Side-chain replacements in a nanobody directed at a PqqD family protein

The target was a PqqD family protein from an unclassified Brachybacterium, with the sequence: MRYRLKDLVHDEHEDGTMWVGALPHGPIVQVTGAGLLVMDAMLAAEGEPRDAAEITAFLRTMYEDLPVEAEGMIAEFLRELEQLGVVEQEH

The starting nanobody, numbered sequentially along its chain, was: EVQLVESGGGVVQPGGSLRLSCAASGSTYTRYSMAWYRQAPGKQRELVALIDPDGNTESADSVKGRFTISRVNAKDTVYLQMNSLRPEDTALYYCYMGVSLIGMRVFYWGQGTLVTVSS

Here is the predicted structure of the unmutated complex.
């Protein structure tokens, strides 16, 4: 499943976290830890849709110690972000 | 989709009691914190009481001994028992749910329920 960041992403980060909201009535999401790496990969794509495998491959070019389960974890993270209105599925 | 549905606000005389309720409808989370915040006109929003996933509670010093937070996990519902109410407790009371997931924390807010303490 391919996703891209929605235009509703408002705030990057203050103390090494990223704050995102689907205004005006959506939940507020604080992206932390490993989630920030996924968000950086999505931002680097500049609006191009990406799936979990593509994001994982990108991150493996930058980090040697990604878990064996990274692709599955990234897929779940993207699914959660889509349900929260932060990303949207490719049409 | 999670919605926080608040009830129990109203007008009460000083020294009276109220019980606020908040149900987290549509939630599939198994571990989360719930809390009550309040905001009086011209003031910053402040934490009133919090209950964590394990049932540990915390309360603001200004309400200790008067307000009690509790939850019923089977109903995904949190309560705030407010006793010995004072005029300075007048505020809009917001329900809050906080969830920690891998790579993110998610924060939900209710629309608020008004508590007015006056004669």
């Amino acid at each position: 499943m391919r996703y891209r960041l929605k235009d509703l992403v408002h705030d990057e980060h203050e103390d090494g976290t990223m704050w995102v909201g689907a205004l005006p009535h959506g939940p507020i999401v604080q992206v932390t830890g490993a989630g920030l790496l996924v968000m950086d990969a999505m931002l680097a794509a500049e609006g191009e849709p990406r799936d979990a495998a593509e994001i994982t491959a990108f991150l493996r070019t930058m980090y040697e110690d990604l878990p064996v389960e990274a692709e599955g974890m990234i897929a779940e993270f993207l699914r959660e972000l889509e349900q929260l209105g932060v990303v949207e599925q490719e049409h | 989709e999670v919605q926080l549905v608040e009830s129990g606000g109203g007008v009460v005389q000083p020294g009276g009691s109220l019980r606020l309720s908040c149900a987290a409808s549509g939630s599939t989370y198994t571990r989360y914190s719930m809390a009550w915040y309040r905001q009086a006109p011209g003031k910053q929003r402040e934490l009133v009481a919090l209950i964590d996933p394990d049932g540990n509670t915390e309360s603001a010093d200004s309400v200790k001994g008067r307000f009690t937070i509790s939850r019923v996990n089977a109903k995904d519902t949190v309560y705030l028992q407010m006793n010995s109410l004072r005029p300075e407790d007048t505020a809009l009371y917001y329900c809050y749910m906080g969830v920690s997931l891998i790579g993110m924390r998610v924060f939900y807010w209710g629309q608020g329920t008004l508590v007015t303490v006056s004669s």

All structures and effects on binding described here were computed predictions, not measurements.

The first mutant carried Tyr108Asp in the binder's CDR3, where the tyrosine had rested against the target's Pro27. The replacement was predicted to diminish binding sharply. No reliable complex emerged, perhaps because a small, charged carboxylate was a poor substitute for an aromatic face against the nonpolar proline ring.

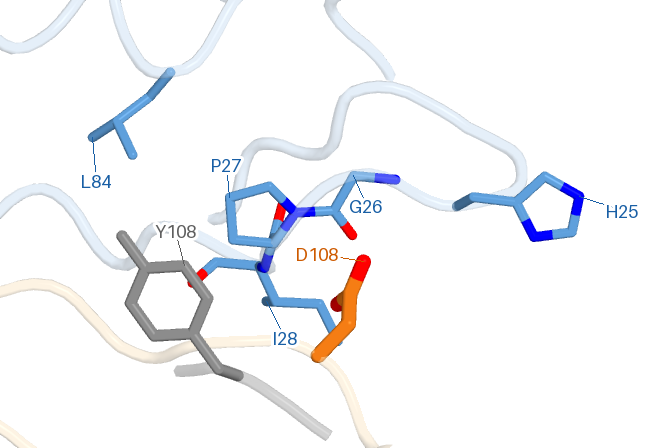
Binder Tyr108Asp overlaid on the parent's pose near target Pro27, Ile28 and Leu84, with the old side chain gray, the new one orange and target residues blue. The close-ups each come from a single predicted structure, whose polar contacts are dashed; the discussion ignores those that don't recur across predictions.

Leu101Phe + Arg105Lys + Tyr108Asp combined that replacement with two others in CDR3. In the starting sequence, Leu101 lay against the target's Glu80, and Arg105 met the target's Gln30 through packing and hydrogen bonds, including one between backbones. Predicted affinity fell steeply, again without a dependable pose. Asp108 alone had done as much, so the other two replacements could not be judged.

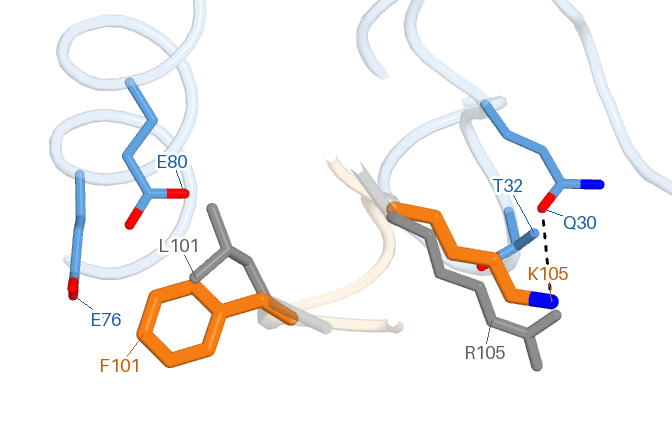
Binder Arg105Lys and Leu101Phe near target Gln30, Thr32, Glu76 and Glu80.

Val106Pro altered a binder residue that touched the target's Pro27 and Leu84. This mutant was predicted to bind far worse and could not be placed with confidence. The binder residues on either side formed backbone hydrogen bonds with Ile28 and Gln30 of a target strand, and proline, with its constrained backbone and missing amide hydrogen, probably disrupted this pairing.

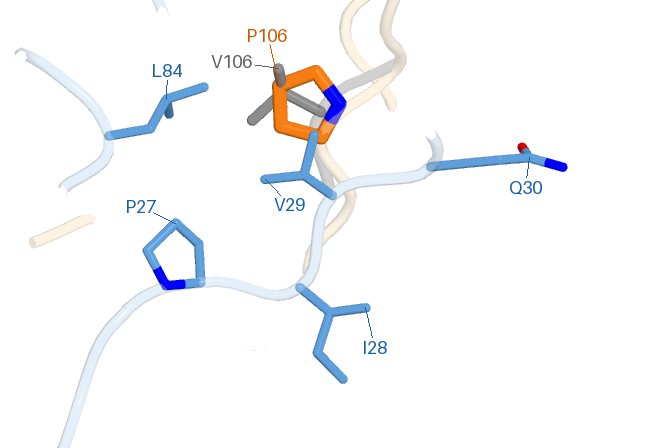
Binder Val106Pro near target Pro27, Ile28, Val29 and Leu84.

Gly103Tyr added an aromatic ring where the binder had made only a backbone hydrogen bond with the target's Thr32. It was predicted to boost binding, and the mutant became the parent sequence. Tyr103 kept that bond, added another to Thr32, and packed against the target's helical residues Ala34, Gly35, Met73 and Phe77. Binder Ile102 also gained contact with target Glu76 and Phe77, and binder Met104 with target Glu80. The ring apparently filled a nonpolar pocket that glycine had left empty and helped seat the surrounding loop.

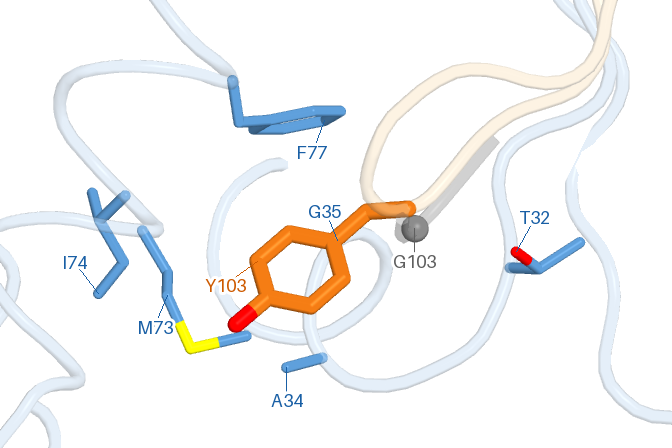
Binder Gly103Tyr among target Thr32, Ala34, Gly35, Met73 and Phe77.

Tyr103Val exchanged the ring in that pocket for a short, branched hydrocarbon. Predicted affinity dropped greatly, and no credible pose was obtained. Nonpolar character alone thus seemed insufficient: valine had less reach, and its branching next to the backbone may have hindered a loop shape that both glycine and tyrosine allowed.

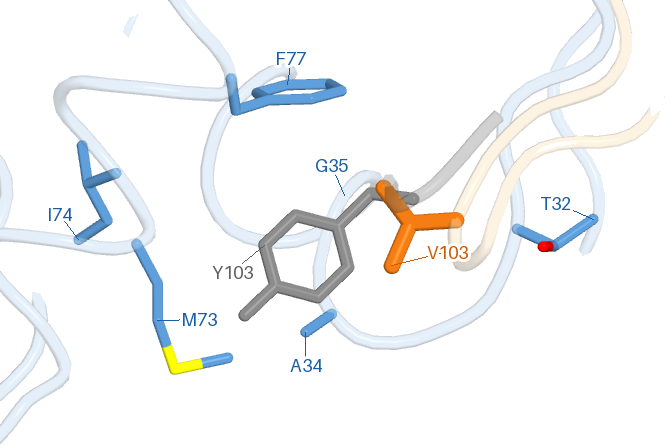
Binder Tyr103Val among target Thr32, Ala34, Gly35, Met73 and Phe77.

Phe107His changed a binder residue that packed against the target's Trp19 and Ile28 and paired with the Ile28 backbone. The mutant was predicted to bind better, and His107 joined Tyr103 in the parent sequence. Histidine preserved all these contacts and added a hydrogen bond to the target's Gln30. Its ring probably suited the site by remaining flat enough to pack while offering nitrogen atoms to a polar neighbor.

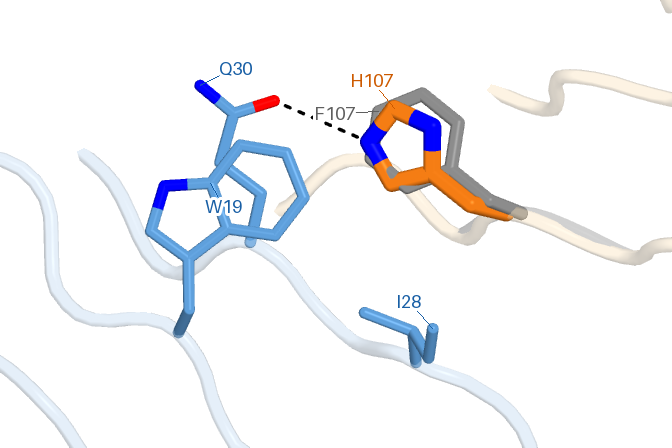
Binder Phe107His beside target Trp19, Ile28 and Gln30.

Arg105Gln shortened and neutralized a binder residue whose steady contact in this parent was its backbone hydrogen bond with the target's Gln30. Predicted affinity fell. Glutamine retained the same bond, so the contacts did not explain the decline.

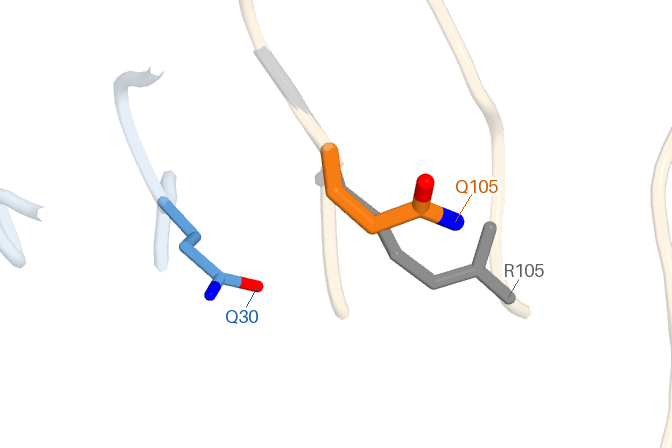
Binder Arg105Gln beside target Gln30.

Tyr103Ala cut back to a methyl group the binder ring that lay against target Ala34, Gly35, Met73 and Phe77. This was predicted to diminish binding. Alanine kept one backbone hydrogen bond with the target's Thr32 but packed only on Phe77. Binder Ile102 lost target Phe77, and binder Met104 lost target Glu80 and Leu84, suggesting that the ring had also supported its neighbors.

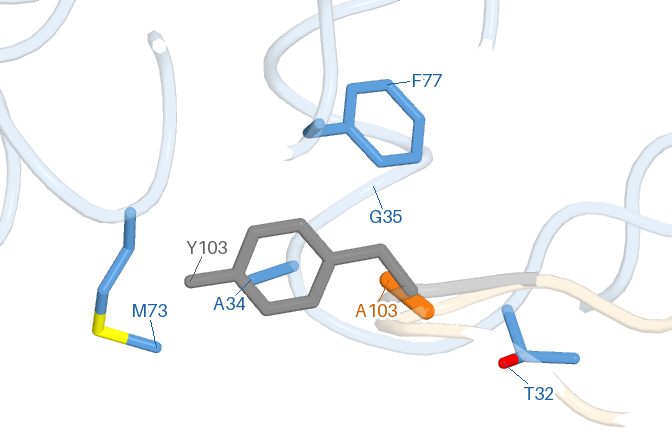
Binder Tyr103Ala among target Thr32, Ala34, Gly35, Met73 and Phe77.

Tyr29Thr + Leu101His + Val106Leu involved both CDR1 and CDR3. The binder's Tyr29 had only grazed target Leu84, while Leu101 contacted target Glu80 and Val106 contacted target Pro27 and Leu84. The mutant was predicted to bind much worse. Leu106 additionally reached the target's Val29, but Thr29 made no lasting contact, His101 scarcely met Glu80, and binder Ile102 lost its packing on target Met73, Glu76 and Phe77. The loop appeared to have loosened from the helix, although no single replacement could be blamed.

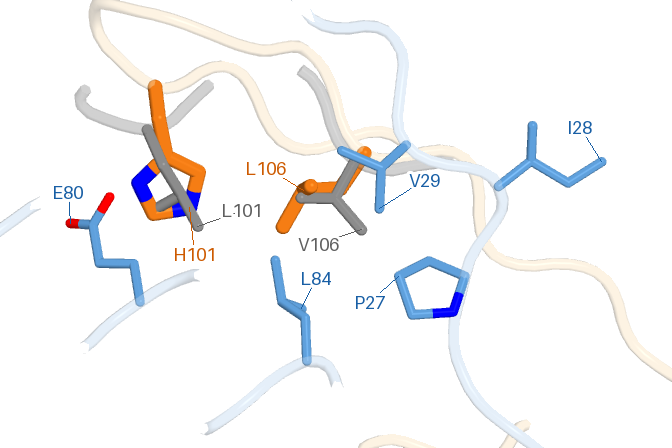
Binder Val106Leu and Leu101His near target Pro27, Val29, Glu80 and Leu84.

Tyr103Ala + Met104Tyr + His107Gln replaced the binder's pocket ring, its histidine beside target Trp19, Ile28 and Gln30, and a methionine that touched target Val29, Phe77, Glu80, Leu81 and Leu84. Predicted affinity fell heavily, and the complex could not be modelled reliably. Ala103 alone had been less damaging, implying a further cost from one or both of the other replacements.

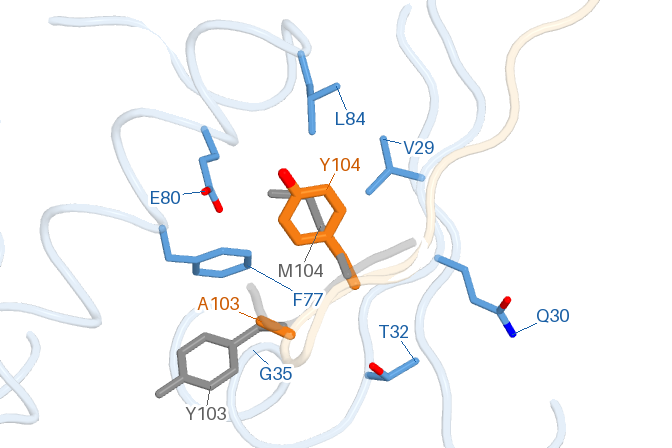
Binder Met104Tyr and Tyr103Ala near target Val29, Thr32, Phe77 and Leu84.

Tyr103Ser put a small polar side chain in place of the binder ring lying between target Ala34, Gly35, Met73 and Phe77. The mutant was predicted to bind worse. Serine formed a hydrogen bond to the backbone of the target's Gly35 and kept one to Thr32, but packed only against Phe77. Binder Leu101 lost target Glu80, and binder Ile102 lost target Met73 and Glu76. The new bond seemingly could not compensate for the vacated pocket.

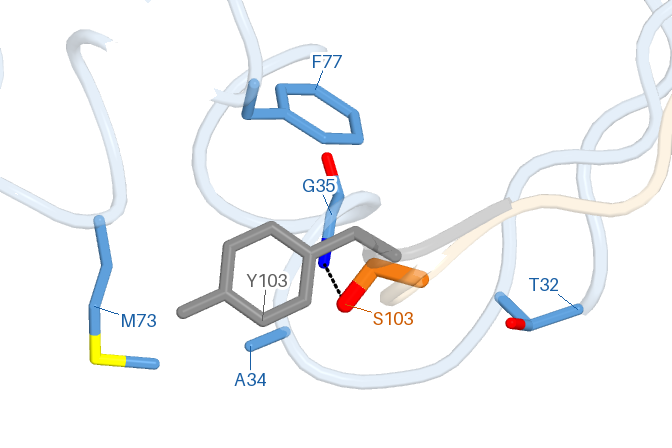
Binder Tyr103Ser among target Thr32, Ala34, Gly35, Met73 and Phe77.

Gly98Met + Tyr103Phe + Tyr108Trp changed a binder glycine with no steady target contact, removed the hydroxyl from the pocket ring, and enlarged the ring on the target's Pro27. Predicted affinity rose, and all three replacements entered the parent sequence. Met98 made no steady contact either, Phe103 reproduced the tyrosine's contacts, and Trp108 extended from Pro27 to the target's Leu84. The hydroxyl therefore seemed dispensable. Broader nonpolar coverage by tryptophan was a plausible source of the gain, but its contribution was not isolated.

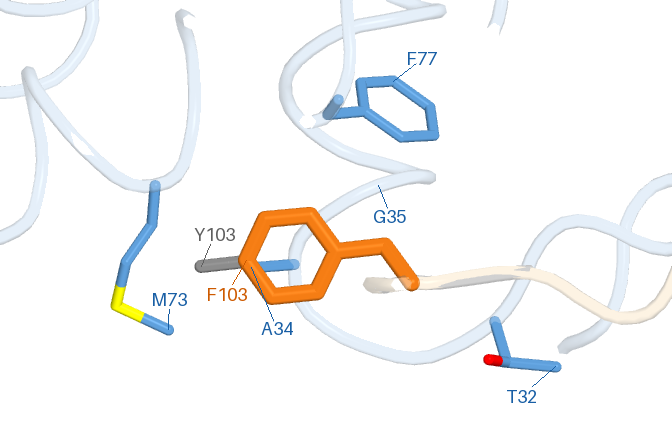
Binder Tyr103Phe among target Thr32, Ala34, Gly35, Met73 and Phe77.

Leu101Phe, now on its own, enlarged the binder side chain lying against the target's Glu80. It was predicted to diminish binding. Phenylalanine touched the same residue and gained no other partner, which left the decline unexplained by contacts; a rigid ring may simply have fitted this helix surface less well.

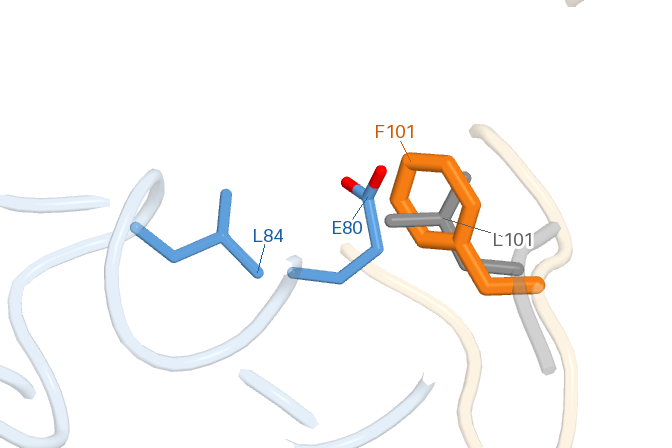
Binder Leu101Phe near target Glu80 and Leu84.

Arg105Ile removed the charge from a binder residue that, in this parent, packed against the target's Gln30 and paired with its backbone. Predicted affinity was essentially unchanged, and arginine was retained. Isoleucine made both contacts, so a positive charge appeared unnecessary. Given the earlier result with glutamine, the useful feature may have been the hydrocarbon bulk that arginine and isoleucine share.

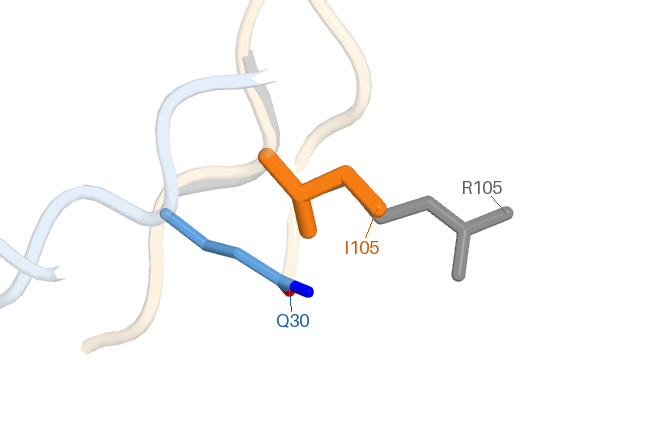
Binder Arg105Ile beside target Gln30.

Phe103Arg + Met104Phe + Arg105Thr replaced three consecutive binder residues, which had respectively filled the pocket by target Thr32, covered the patch around target Val29 and Leu81, and paired with target Gln30. The mutant was predicted to bind far worse. Arg103 formed salt bridges with the target's Glu76 and Glu80 but lost the Thr32 bonds and all pocket packing except on Phe77. Phe104 missed Leu81, and Thr105 kept only its backbone bond. Binder Leu101 and Ile102 lost helix contacts, while binder Trp108 and Trp109 gained contacts with target Gly26 and His25, respectively. The loop had apparently shifted, and its new interactions did not offset the losses.

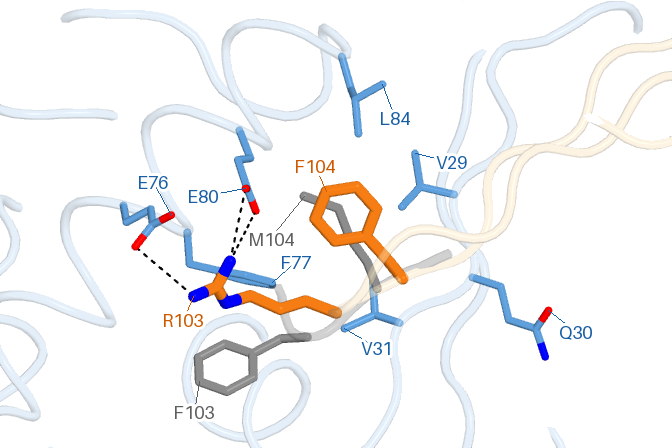
Binder Met104Phe and Phe103Arg near target Val29, Glu76, Phe77 and Glu80.

Met104Tyr + Arg105Lys + Trp108Tyr altered the binder's methionine on the target's Val29 and Leu81 patch, its arginine on target Gln30, and its tryptophan on target Pro27 and Leu84. Together they were predicted to diminish binding greatly. Tyr104 formed a hydrogen bond with the target's Glu80 but lost Leu81, Lys105 kept the arginine's contacts, and Tyr108 touched only Pro27. Binder Leu101 and Ile102 again lost helix contacts. Every mutant with a ring at 104 had fared poorly, hinting that flexible methionine fitted better, although each had carried other replacements.

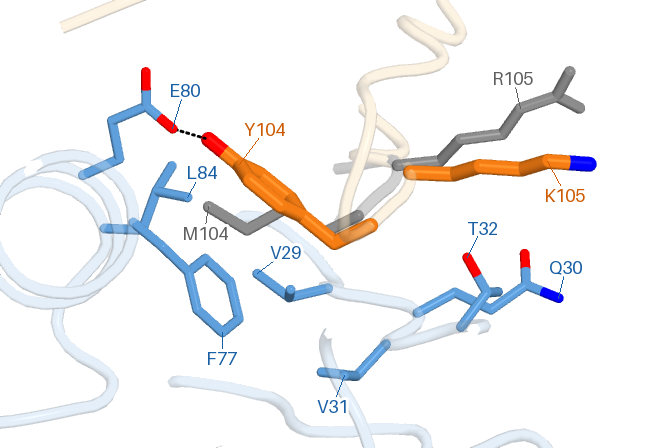
Binder Met104Tyr and Arg105Lys near target Val29, Gln30, Phe77 and Glu80.

Phe103Trp enlarged the binder ring that contacted target Ala34, Gly35, Met73 and Phe77. The mutant was predicted to bind about as well as the parent sequence, which kept phenylalanine. Tryptophan preserved the contacts and also reached the target's Ile74, but binder Met104 lost target Glu80 and Leu84. The gain and the losses may have cancelled.

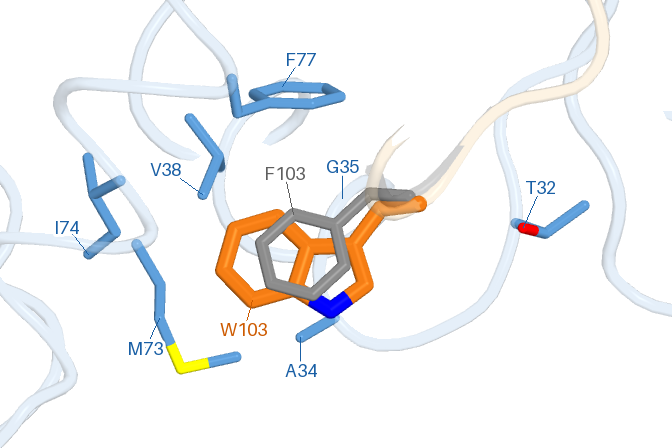
Binder Phe103Trp among target Ala34, Gly35, Met73, Ile74 and Phe77.

Ile102Gly removed the binder side chain resting on the target's Met73, Glu76 and Phe77. Predicted affinity fell markedly. Glycine merely brushed target Thr32, and binder Leu101 lost target Glu80, although binder Phe103 gained target Gly33. Isoleucine had probably both anchored the loop on the helix and limited its flexibility.

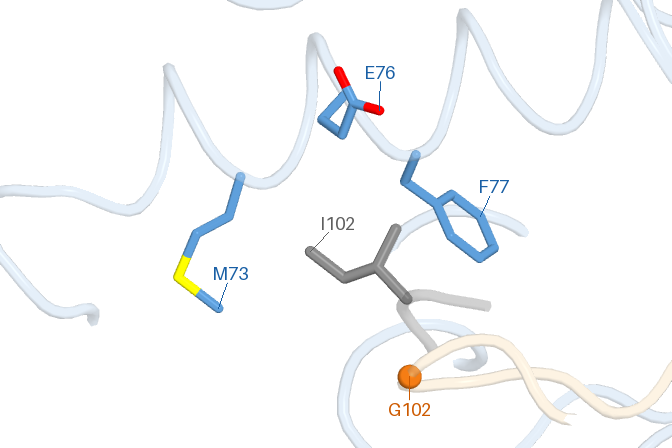
Binder Ile102Gly near target Met73, Glu76 and Phe77.

Phe103Arg alone placed a charged side chain where the binder's ring had met target Ala34, Gly35, Met73 and Phe77. This mutant was predicted to bind much worse. Arginine kept both hydrogen bonds with the target's Thr32 but packed only on Ala34 and Phe77 and formed no salt bridge, while binder Ile102 lost all its helix contacts. The largely nonpolar pocket seemed poorly suited to a charged group.

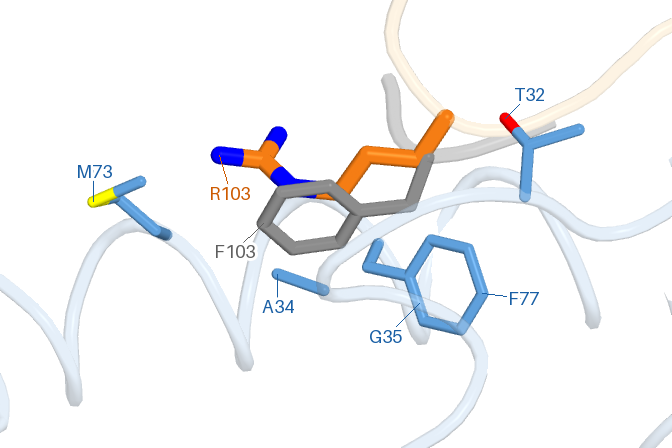
Binder Phe103Arg among target Thr32, Ala34, Gly35, Met73 and Phe77.

The best design overall was therefore Gly98Met + Gly103Phe + Phe107His + Tyr108Trp. It had a confidently modelled interface and was predicted to bind far better than the starting nanobody. Its sequence was: EVQLVESGGGVVQPGGSLRLSCAASGSTYTRYSMAWYRQAPGKQRELVALIDPDGNTESADSVKGRFTISRVNAKDTVYLQMNSLRPEDTALYYCYMMVSLIFMRVHWWGQGTLVTVSS

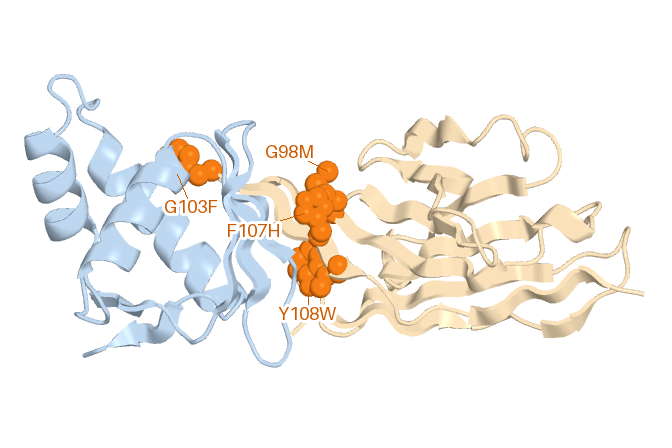
The whole final complex, with the target pale blue, the binder pale orange and side chains that differ from the start as orange spheres.

Taken together, the predictions favored a CDR3 in which binder positions 103, 105 and 107 formed backbone hydrogen bonds with the target's Thr32, Gln30 and Ile28, while nonpolar side chains covered the adjacent helices. Position 103 was best served by an aromatic ring in the pocket formed by target Ala34, Gly35, Met73 and Phe77, with tryptophan offering no advantage over phenylalanine. On either side, the predictions favored a substantial aliphatic residue at 102 and, less certainly, methionine at 104, with leucine preferred to phenylalanine at 101. Position 105 accepted arginine or isoleucine, valine at 106 covered target Pro27 and Leu84, histidine at 107 combined packing with a hydrogen bond, and 108 suited a broad aromatic ring. The predictions disfavored small, beta-branched or positively charged replacements for the ring at 103, glycine at 102, glutamine at 105, proline at 106 and aspartate at 108. New polar contacts were associated with higher predicted affinity only when the existing packing was preserved.